# Substitutions in a minibinder against a hemerythrin-like protein

The starting design is an 88-residue minibinder with three helices, modelled against a hemerythrin-like metal-binding protein from Pseudomonadota.

Target sequence: MLIHWGQRFETGITEIDREHRHLVDLTNSLSASLEKPEPHILQSVFMQLAGYICHHLVSEETLAAHHRVDAALQQRLQQEHQAFVAEIGRLQKKMESDPVHTAQALQACLTDFINHHVLVTDFELAAALPKEHPQRHHEASEAEHRVRTLHGVGGKS

Starting design: MSRDDDFDLEEYRREGYKSAKRWMRRFLRVFGLDSSDFEEEFEEEFDELYRRLSEEVRDREEFLEVMRRLGRRLEEFLRRASRRKRRR

Computed backbone of the complex, before any changes:
């Protein structure tokens, strides 16, 4: 049911890892919404997915093309992306008539995409891209951000 | 490896534009927002935003940030346009 984020998700491409973390968080947060799904709740989820899909899939396809990633890998990316978006579209069409089934199928679709695209194909893509090392600076910044966030959660000055 | 081989700004802009426009139009169809009025409004917003943001891109990390902002803008457009479609 809940997907645990850990190092197995880290491709080493900071921005891609951040977007994959967003998908995992979105998938986990949908569990509560899927207990009593209604079409307008599902529609909001589909709109969030459209935003995610737009930037993530475009980013991967553009990076793969620019860096001349192996043609077979580029074709696999495109096929998996097209299959994923086609499934999203089919489910969106069913949400009005069968919101319970649509919610269950959407959860399965996202979990499958994470397990078979994010953790497999996207790692092959990341390995084919040039490496840079912004990670050290990011970790320090994240720790400082968490400290500030703890003050806000405390609720008192 | 040379930085010219790793990052060609014009190639990123052209490939990113083509891919983004294709996926965004597909999502307009998914949400039933593919009438000429909604498509024209989206095209004007997208083209202006993409041009403005892509001029600031200098490396891979900035390109990925532009894509994140475009995705957020698509989500916002879908919410606005869907509300207007239901209320018309």
């Amino acid at each position: 049911m809940l997907i645990h984020w850990g190092q197995r998700f880290e491709t080493g491409i900071t921005e891609i890892d951040r977007e994959h973390r967003h998908l995992v968080d979105l998938t986990n947060s949908l569990s509560a919404s899927l207990e009593k799904p209604e079409p307008h709740i599902l529609q909001s989820v589909f709109m969030q997915l459209a935003g995610y899909i737009c930037h993530h899939l475009v980013s991967e396809e553009t990076l793969a093309a620019h860096h001349r990633v192996d043609a077979a890998l580029q074709q696999r990316l495109q096929q998996e992306h097209q299959a994923f978006v086609a499934e999203i579209g089919r489910l969106q069409k069913k949400m009005e008539s069968d919101p319970v089934h649509t919610a269950q199928a959407l959860q399965a679709c996202l979990t499958d995409f994470i397990n078979h695209h994010v953790l497999v194909t996207d790692f092959e893509l990341a390995a084919a891209l040039p490496k840079e090392h912004p990670q050290r600076h990011h970790e320090a910044s994240e720790a400082e951000h968490r400290v500030r966030t703890l003050h806000g959660v405390g609720g008192k000055s | 490896m040379s930085r010219d081989d790793d990052f060609d700004l014009e190639e990123y802009r052209r490939e990113g534009y083509k891919s983004a426009k294709r996926w965004m139009r597909r999502f307009l169809r998914v949400f039933g927002l593919d009438s000429s009025d909604f498509e024209e409004e989206f095209e004007e917003e997208f083209d202006e935003l993409y041009r403005r943001l892509s001029e600031e891109v200098r490396d891979r990390e900035e390109f990925l940030e532009v894509m994140r902002r475009l995705g957020r803008r698509l989500e916002e457009f879908l919410r606005r346009a869907s509300r207007r479609k239901r209320r018309r």

No binding has been measured; every structure and outcome here is a computed prediction.

The binder's helices 1 and 3 lie against a helical face of the target. On helix 1, Y12 meets target T62, L63, H66 and H67, while W23, F27 and F31 cover a largely nonpolar strip running from target V58 and V85 to M47. On helix 3, L64 rests against target E15 and S59, and E75, L78 and R79 gather around target M47.

Each trial changes the parent, meaning the best design so far. Substitutions are always in the binder.

## Trial 1

True or false: Y12Q, F31A and M67H weaken predicted binding?

True, and greatly. Binder Y12 had packed against target T62, L63 and H66, F31 against Q43, F46 and M47, and M67 had only grazed the target. The variant cannot be placed reliably, so its contacts are unknown. Stripping ring surface from both ends of helix 1 may contribute.

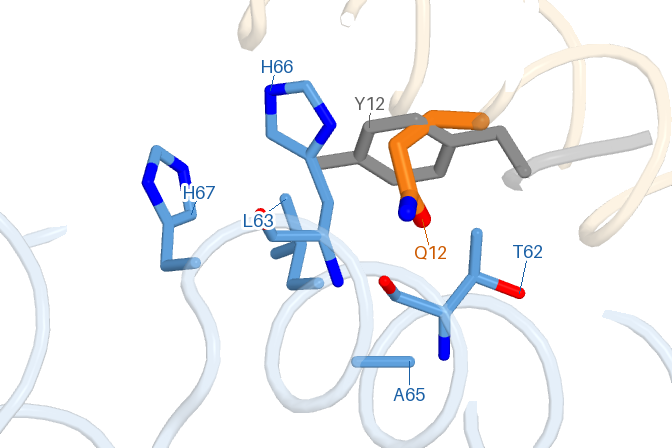
Y12Q near target T62, L63, H66 and H67, with the old side chain gray, the new one orange and target residues blue. Dashes in these pictures mark polar contacts in a single prediction; the text goes by what most predictions agree on, which may be fewer bonds.

## Trial 2

Is the version with M24W and L78H expected to bind better than the parent?

No, far worse. The new side chains keep the old partners, target C54 and M47 respectively, but binder W23 loses target L57 and L64 loses target S59. A bulky tryptophan and a more polar histidine may fit these spots poorly.

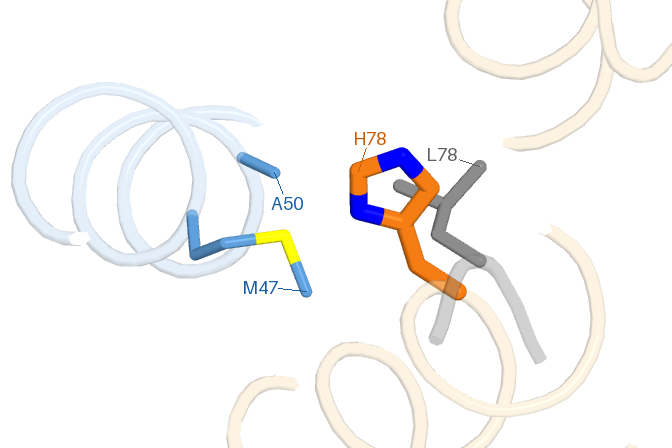
L78H beside target M47 and A50.

## Trial 3

Is the binder predicted to be worse after Y12F and E75I?

Yes, much worse. Binder F12 keeps tyrosine's packing but, lacking the hydroxyl, drops the hydrogen bond to target H67. I75 trades target M47 and Q48 for G51, and binder R79 loses a hydrogen bond to target S44. Disruption around M47 is a plausible cause, though neither substitution is tested alone.

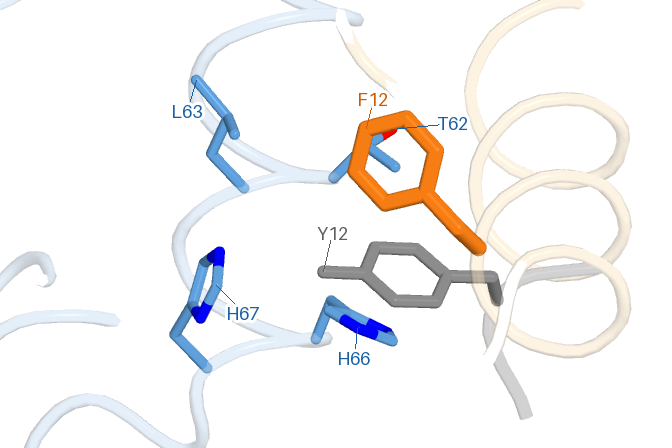
Y12F among target T62, L63, H66 and H67.

## Trial 4

Do E61T and L64K leave predicted binding unchanged?

No, it falls. Binder T61 gains packing on target A140 and A143. K64 forms a salt bridge with target E15, but gives up S59 and brings positive charge near target R18, which may outweigh the gains.

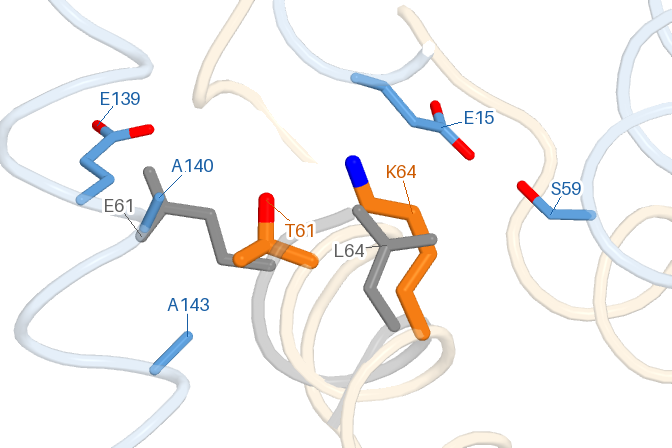
L64K and E61T near target E15, S59, A140 and A143, with the old binder overlaid on the new pose.

## Trial 5

True or false: M24T and L74P make a weaker binder in the model?

True, far weaker. Binder M24 and L74 both lay against target C54, and L74 also reached A50. No dependable pose emerges for the variant. Proline cannot donate a backbone hydrogen bond and may disrupt helix 3, while threonine offers less nonpolar reach than methionine.

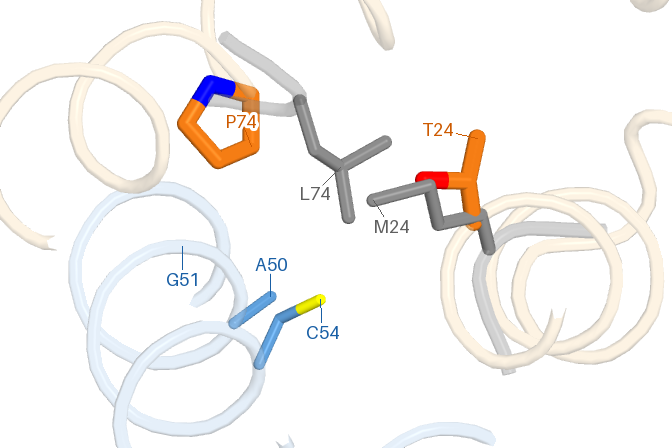
L74P and M24T near target A50, G51 and C54.

## Trial 6

Do E15W, A20F and F31I give a better predicted binder?

No, a much poorer one. Binder W15 leaves target A65, F20 moves from V58 to C54 and H55, and I31 abandons Q43, F46 and M47, merely brushing G89 and Q92. Binder S19, W23 and F27 also lose contacts, suggesting that helix 1 sits less snugly.

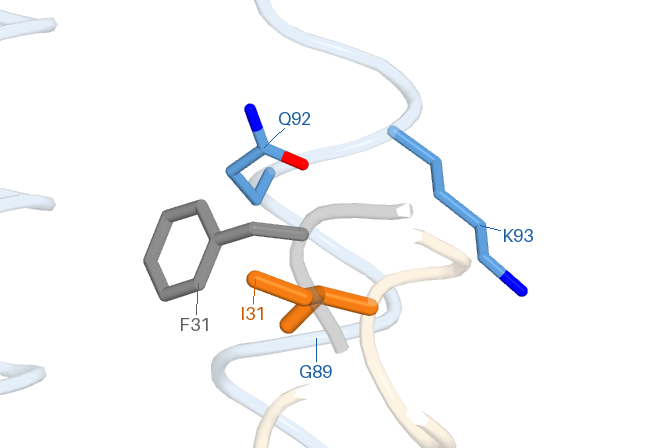
F31I near target G89, Q92 and K93, with the old binder overlaid on the new pose.

## Trial 7

Is modelled binding worse with F7V and F27Y?

Yes, by a wide margin. Binder position 7 only skims target H66 either way. Y27 keeps target A50 and V85 but loses I53, and binder L78 lets go of target M47. The likelier culprit is the added hydroxyl, which is costly to bury among nonpolar side chains.

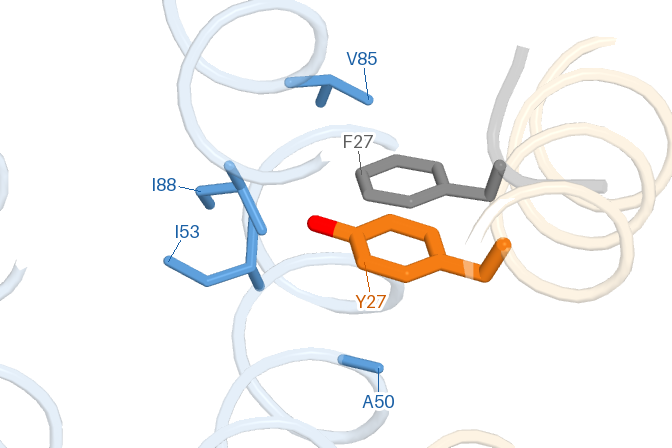
F27Y among target A50, I53, V85 and I88.

## Trial 8

Does predicted binding stay the same after Y12G and E15L?

No, it rises, and this design becomes the parent. Binder G12 surrenders nearly all of tyrosine's contacts, so those are evidently dispensable. L15 keeps target A65 and adds H66, binder F7 and D8 now pack on that histidine, and V66 reaches target V147. Removing the ring may let neighbours close in, with leucine supplying nonpolar surface.

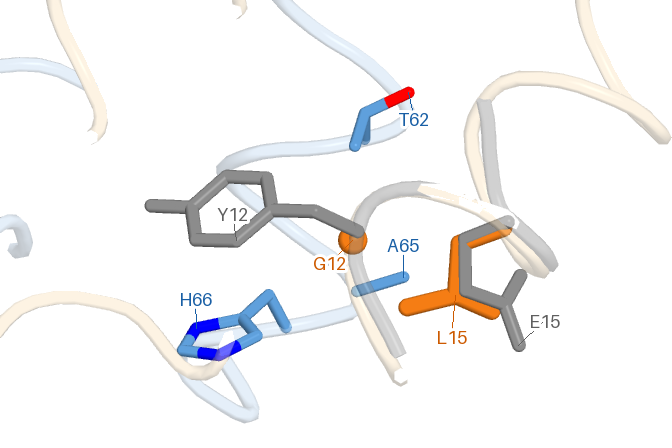
Y12G and E15L near target T62, A65 and H66, with the old binder overlaid on the new pose.

## Trial 9

True or false: R3D, L64Y and E75Q lower predicted affinity?

True, sharply. Binder position 3 has no lasting contact either way. Y64 retains target E15, S59 and L63, and Q75 retains M47 and Q48. Binder R69 even gains a hydrogen bond to the backbone of target V147. The contacts do not explain the drop.

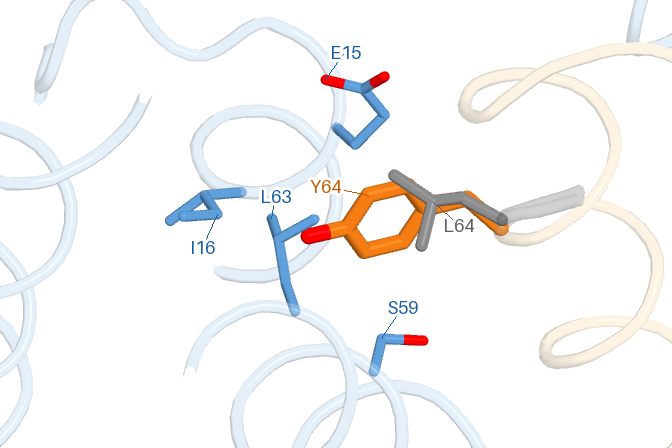
L64Y beside target E15, I16, S59 and L63.

## Trial 10

Is the L64Y, R72E and E75Q version expected to outdo the parent?

No, it is poorer. Binder Y64 and Q75 keep their partners, Y64 adds a backbone hydrogen bond to target H55, and position 72 stays off the interface. Binder R68 swaps a like-charge neighbour, target R18, for a salt bridge with E144. These apparent gains leave the loss unexplained, though suspicion falls on the pair shared with trial 9, L64Y and E75Q.

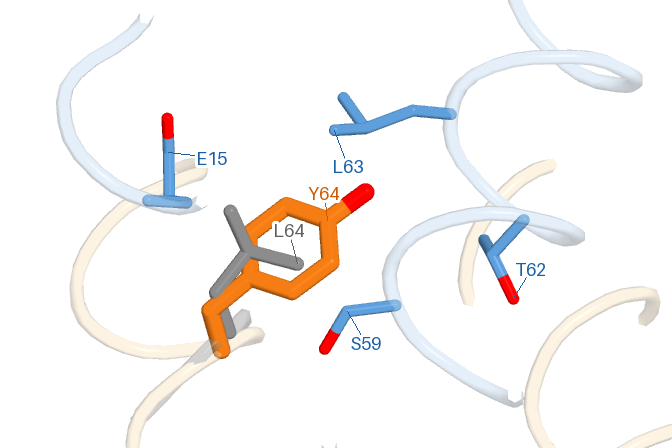
L64Y beside target E15, S59, T62 and L63.

## Trial 11

Is the binder worse in the model after D8T, M24N and L78R?

Yes, far worse, and it adopts a different pose. Binder T8 loses the packing and backbone hydrogen bond that D8 made with target H66. N24 and R78 still touch target C54 and M47, but polar and charged groups probably suit those sulfur-bearing, nonpolar partners badly.

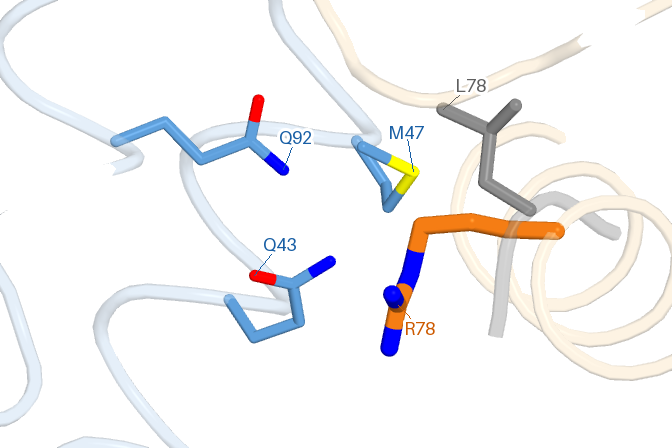
L78R near target Q43, M47 and Q92, with the old binder overlaid on the new pose.

## Trial 12

Do S19L and E56M leave the binding prediction where it was?

No, it drops steeply. Binder L19 stays on target V58 but replaces serine's hydrogen bond to target E61 with packing. M56 loses the backbone hydrogen bond to target R146 and the contact with L150, and binder E62 leaves target V147. Loosening this second patch may be the greater cost.

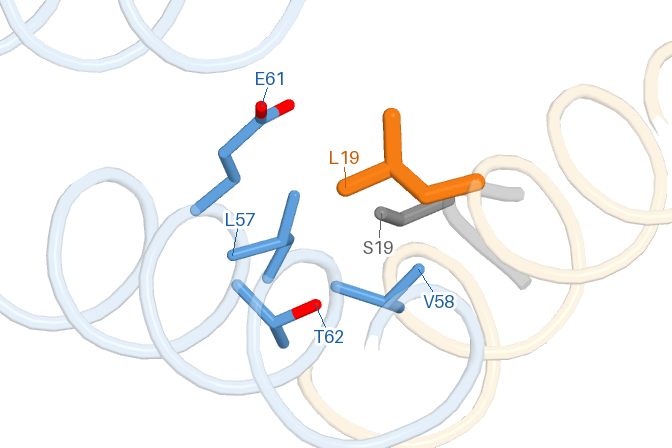
S19L beside target L57, V58, E61 and T62.

## Trial 13

True or false: R68G, R72E and L74F weaken modelled binding?

False, they strengthen it, and this design becomes the parent. Binder G68 gives up packing on target H55 but removes a positive charge near target R18, which now forms a salt bridge with binder E65. L64 gains a backbone hydrogen bond to target H55, F74 stays on C54, and E72 makes no lasting contact. Better charge pairing is plausible, but no substitution can be credited alone.

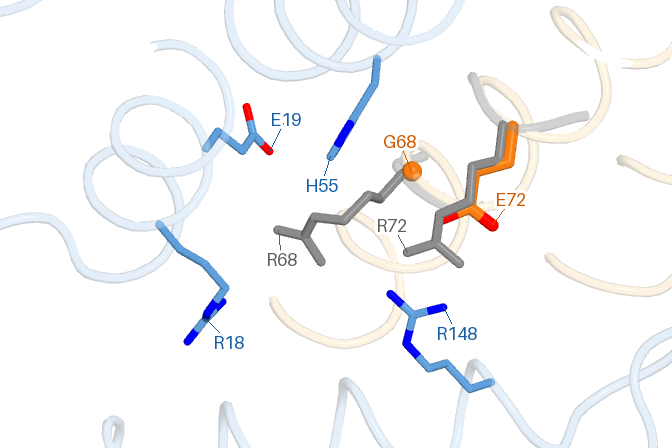
R68G and R72E near target R18, E19, H55 and R148.

## Trial 14

Would R3Y, D8H and R60Y be expected to improve binding?

No, it is much poorer. Binder Y3 stays clear of the target, and H8 preserves the contacts with target H66. Y60 still packs on target L63 and bonds to the backbone of S59, but forfeits arginine's salt bridge with E15 and hydrogen bond to H67. A neutral ring probably cannot replace that charged anchor.

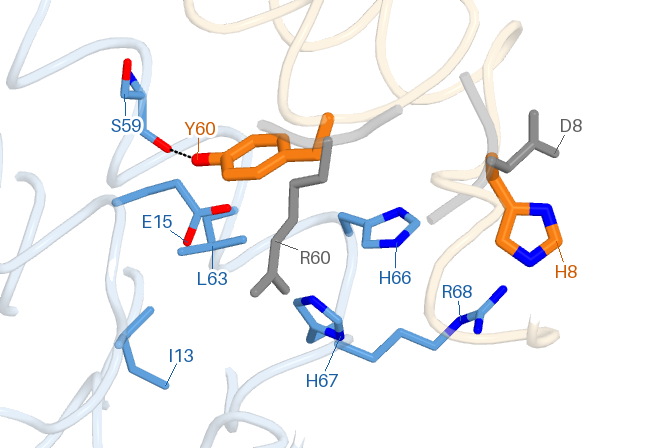
R60Y and D8H near target E15, S59, L63, H66 and H67.

## Trial 15

Is predicted binding worse with F7Y, R58H and E61F?

Yes, plainly so. Binder Y7 stays on target H66, H58 leaves R146, and F61 trades A140 for E132 and R136. Like-charge pairings disappear, but the pose shifts and binder L53, E56 and E62 lose contacts with target L150, R146 and A143 respectively. Relieving repulsion apparently does not repay that loss.

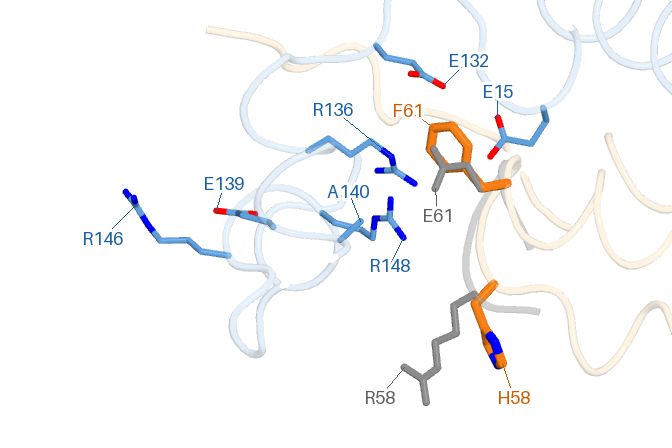
E61F and R58H near target E15, E132, R136, A140 and R146.

## Trial 16

Is expected binding unchanged by S19F and L53T?

Yes, roughly, so the parent stays. Binder F19 loses the hydrogen bond to target E61 but spreads across V58, E61, T62 and A65. The smaller T53 leaves target L150. Gains and losses may cancel, and serine's bond appears inessential, which points toward E56M in trial 12.

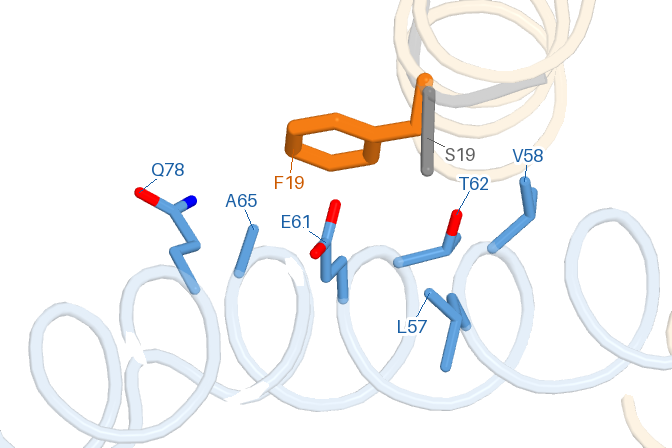
S19F beside target V58, E61, T62 and A65.

## Trial 17

True or false: W23Q, V57I and L64F reduce predicted affinity?

True, severely. Binder Q23 keeps only target L57, losing tryptophan's contacts with E61, H81, Q82 and V85. I57 is off the interface, while F64 adds target I16 and E19. The pose shifts, and contacts with target A143, R146 and L150 slip away. Losing the broad indole ring is probably a major cost.

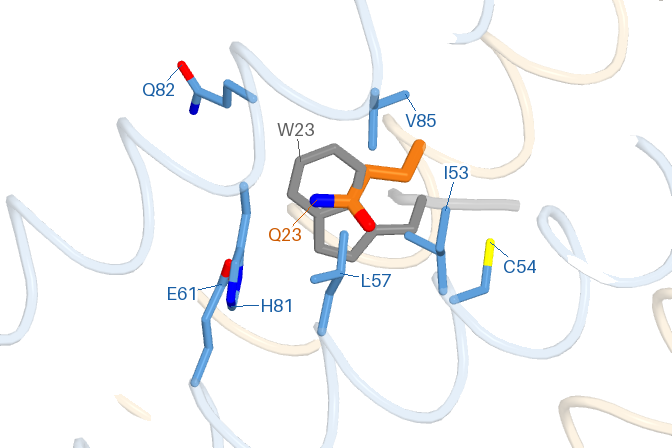
W23Q among target L57, E61, H81, Q82 and V85.

## What the target wants from a binder

The best design comes from trial 13 and carries Y12G, E15L, R68G, R72E and L74F. It is predicted to bind far better than the start, with a confidently modelled interface.

Final design: MSRDDDFDLEEGRRLGYKSAKRWMRRFLRVFGLDSSDFEEEFEEEFDELYRRLSEEVRDREEFLEVMGRLGERFEEFLRRASRRKRRR

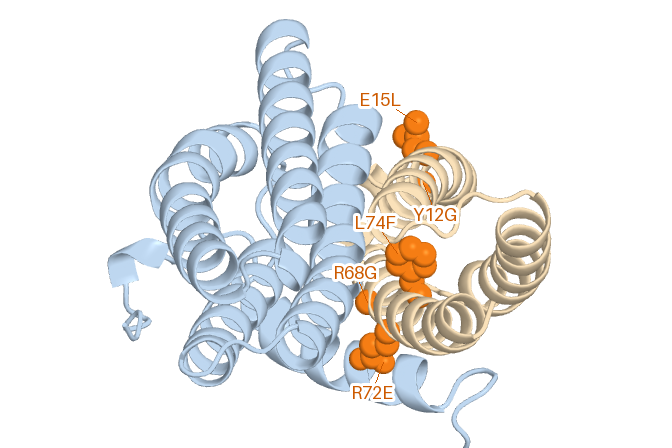
The final complex, with the target pale blue, the binder pale orange and side chains that differ from the start as orange spheres.

Because every trial combines substitutions, lessons about single positions are inferences. The predictions favor large rings along binder helix 1: W23 between target L57 and V85, with a hydrogen bond to target E61, F27 against I53, and F31 against F46 and M47. Nonpolar residues suit the target's C54 and M47, as binder M24, F74 and L78 illustrate, with binder E75 and R79 along the polar rim. Near target H66, the favored pairing is binder G12 with L15.

On helix 3, the predictions favor complementary charges, with binder R60 facing target E15 and binder E65 facing target R18, alongside leucine at 64 and glycine at 68. Binder E56 and E62 help hold the patch around target R146.

They disfavor shrinking the rings at binder 23 and 31, adding polar groups at 24, 27 or 78, placing proline in helix 3, and replacing L64 with lysine or an aromatic residue. Extra contacts alone do not ensure better predicted binding, especially when the pose moves and established ones are lost.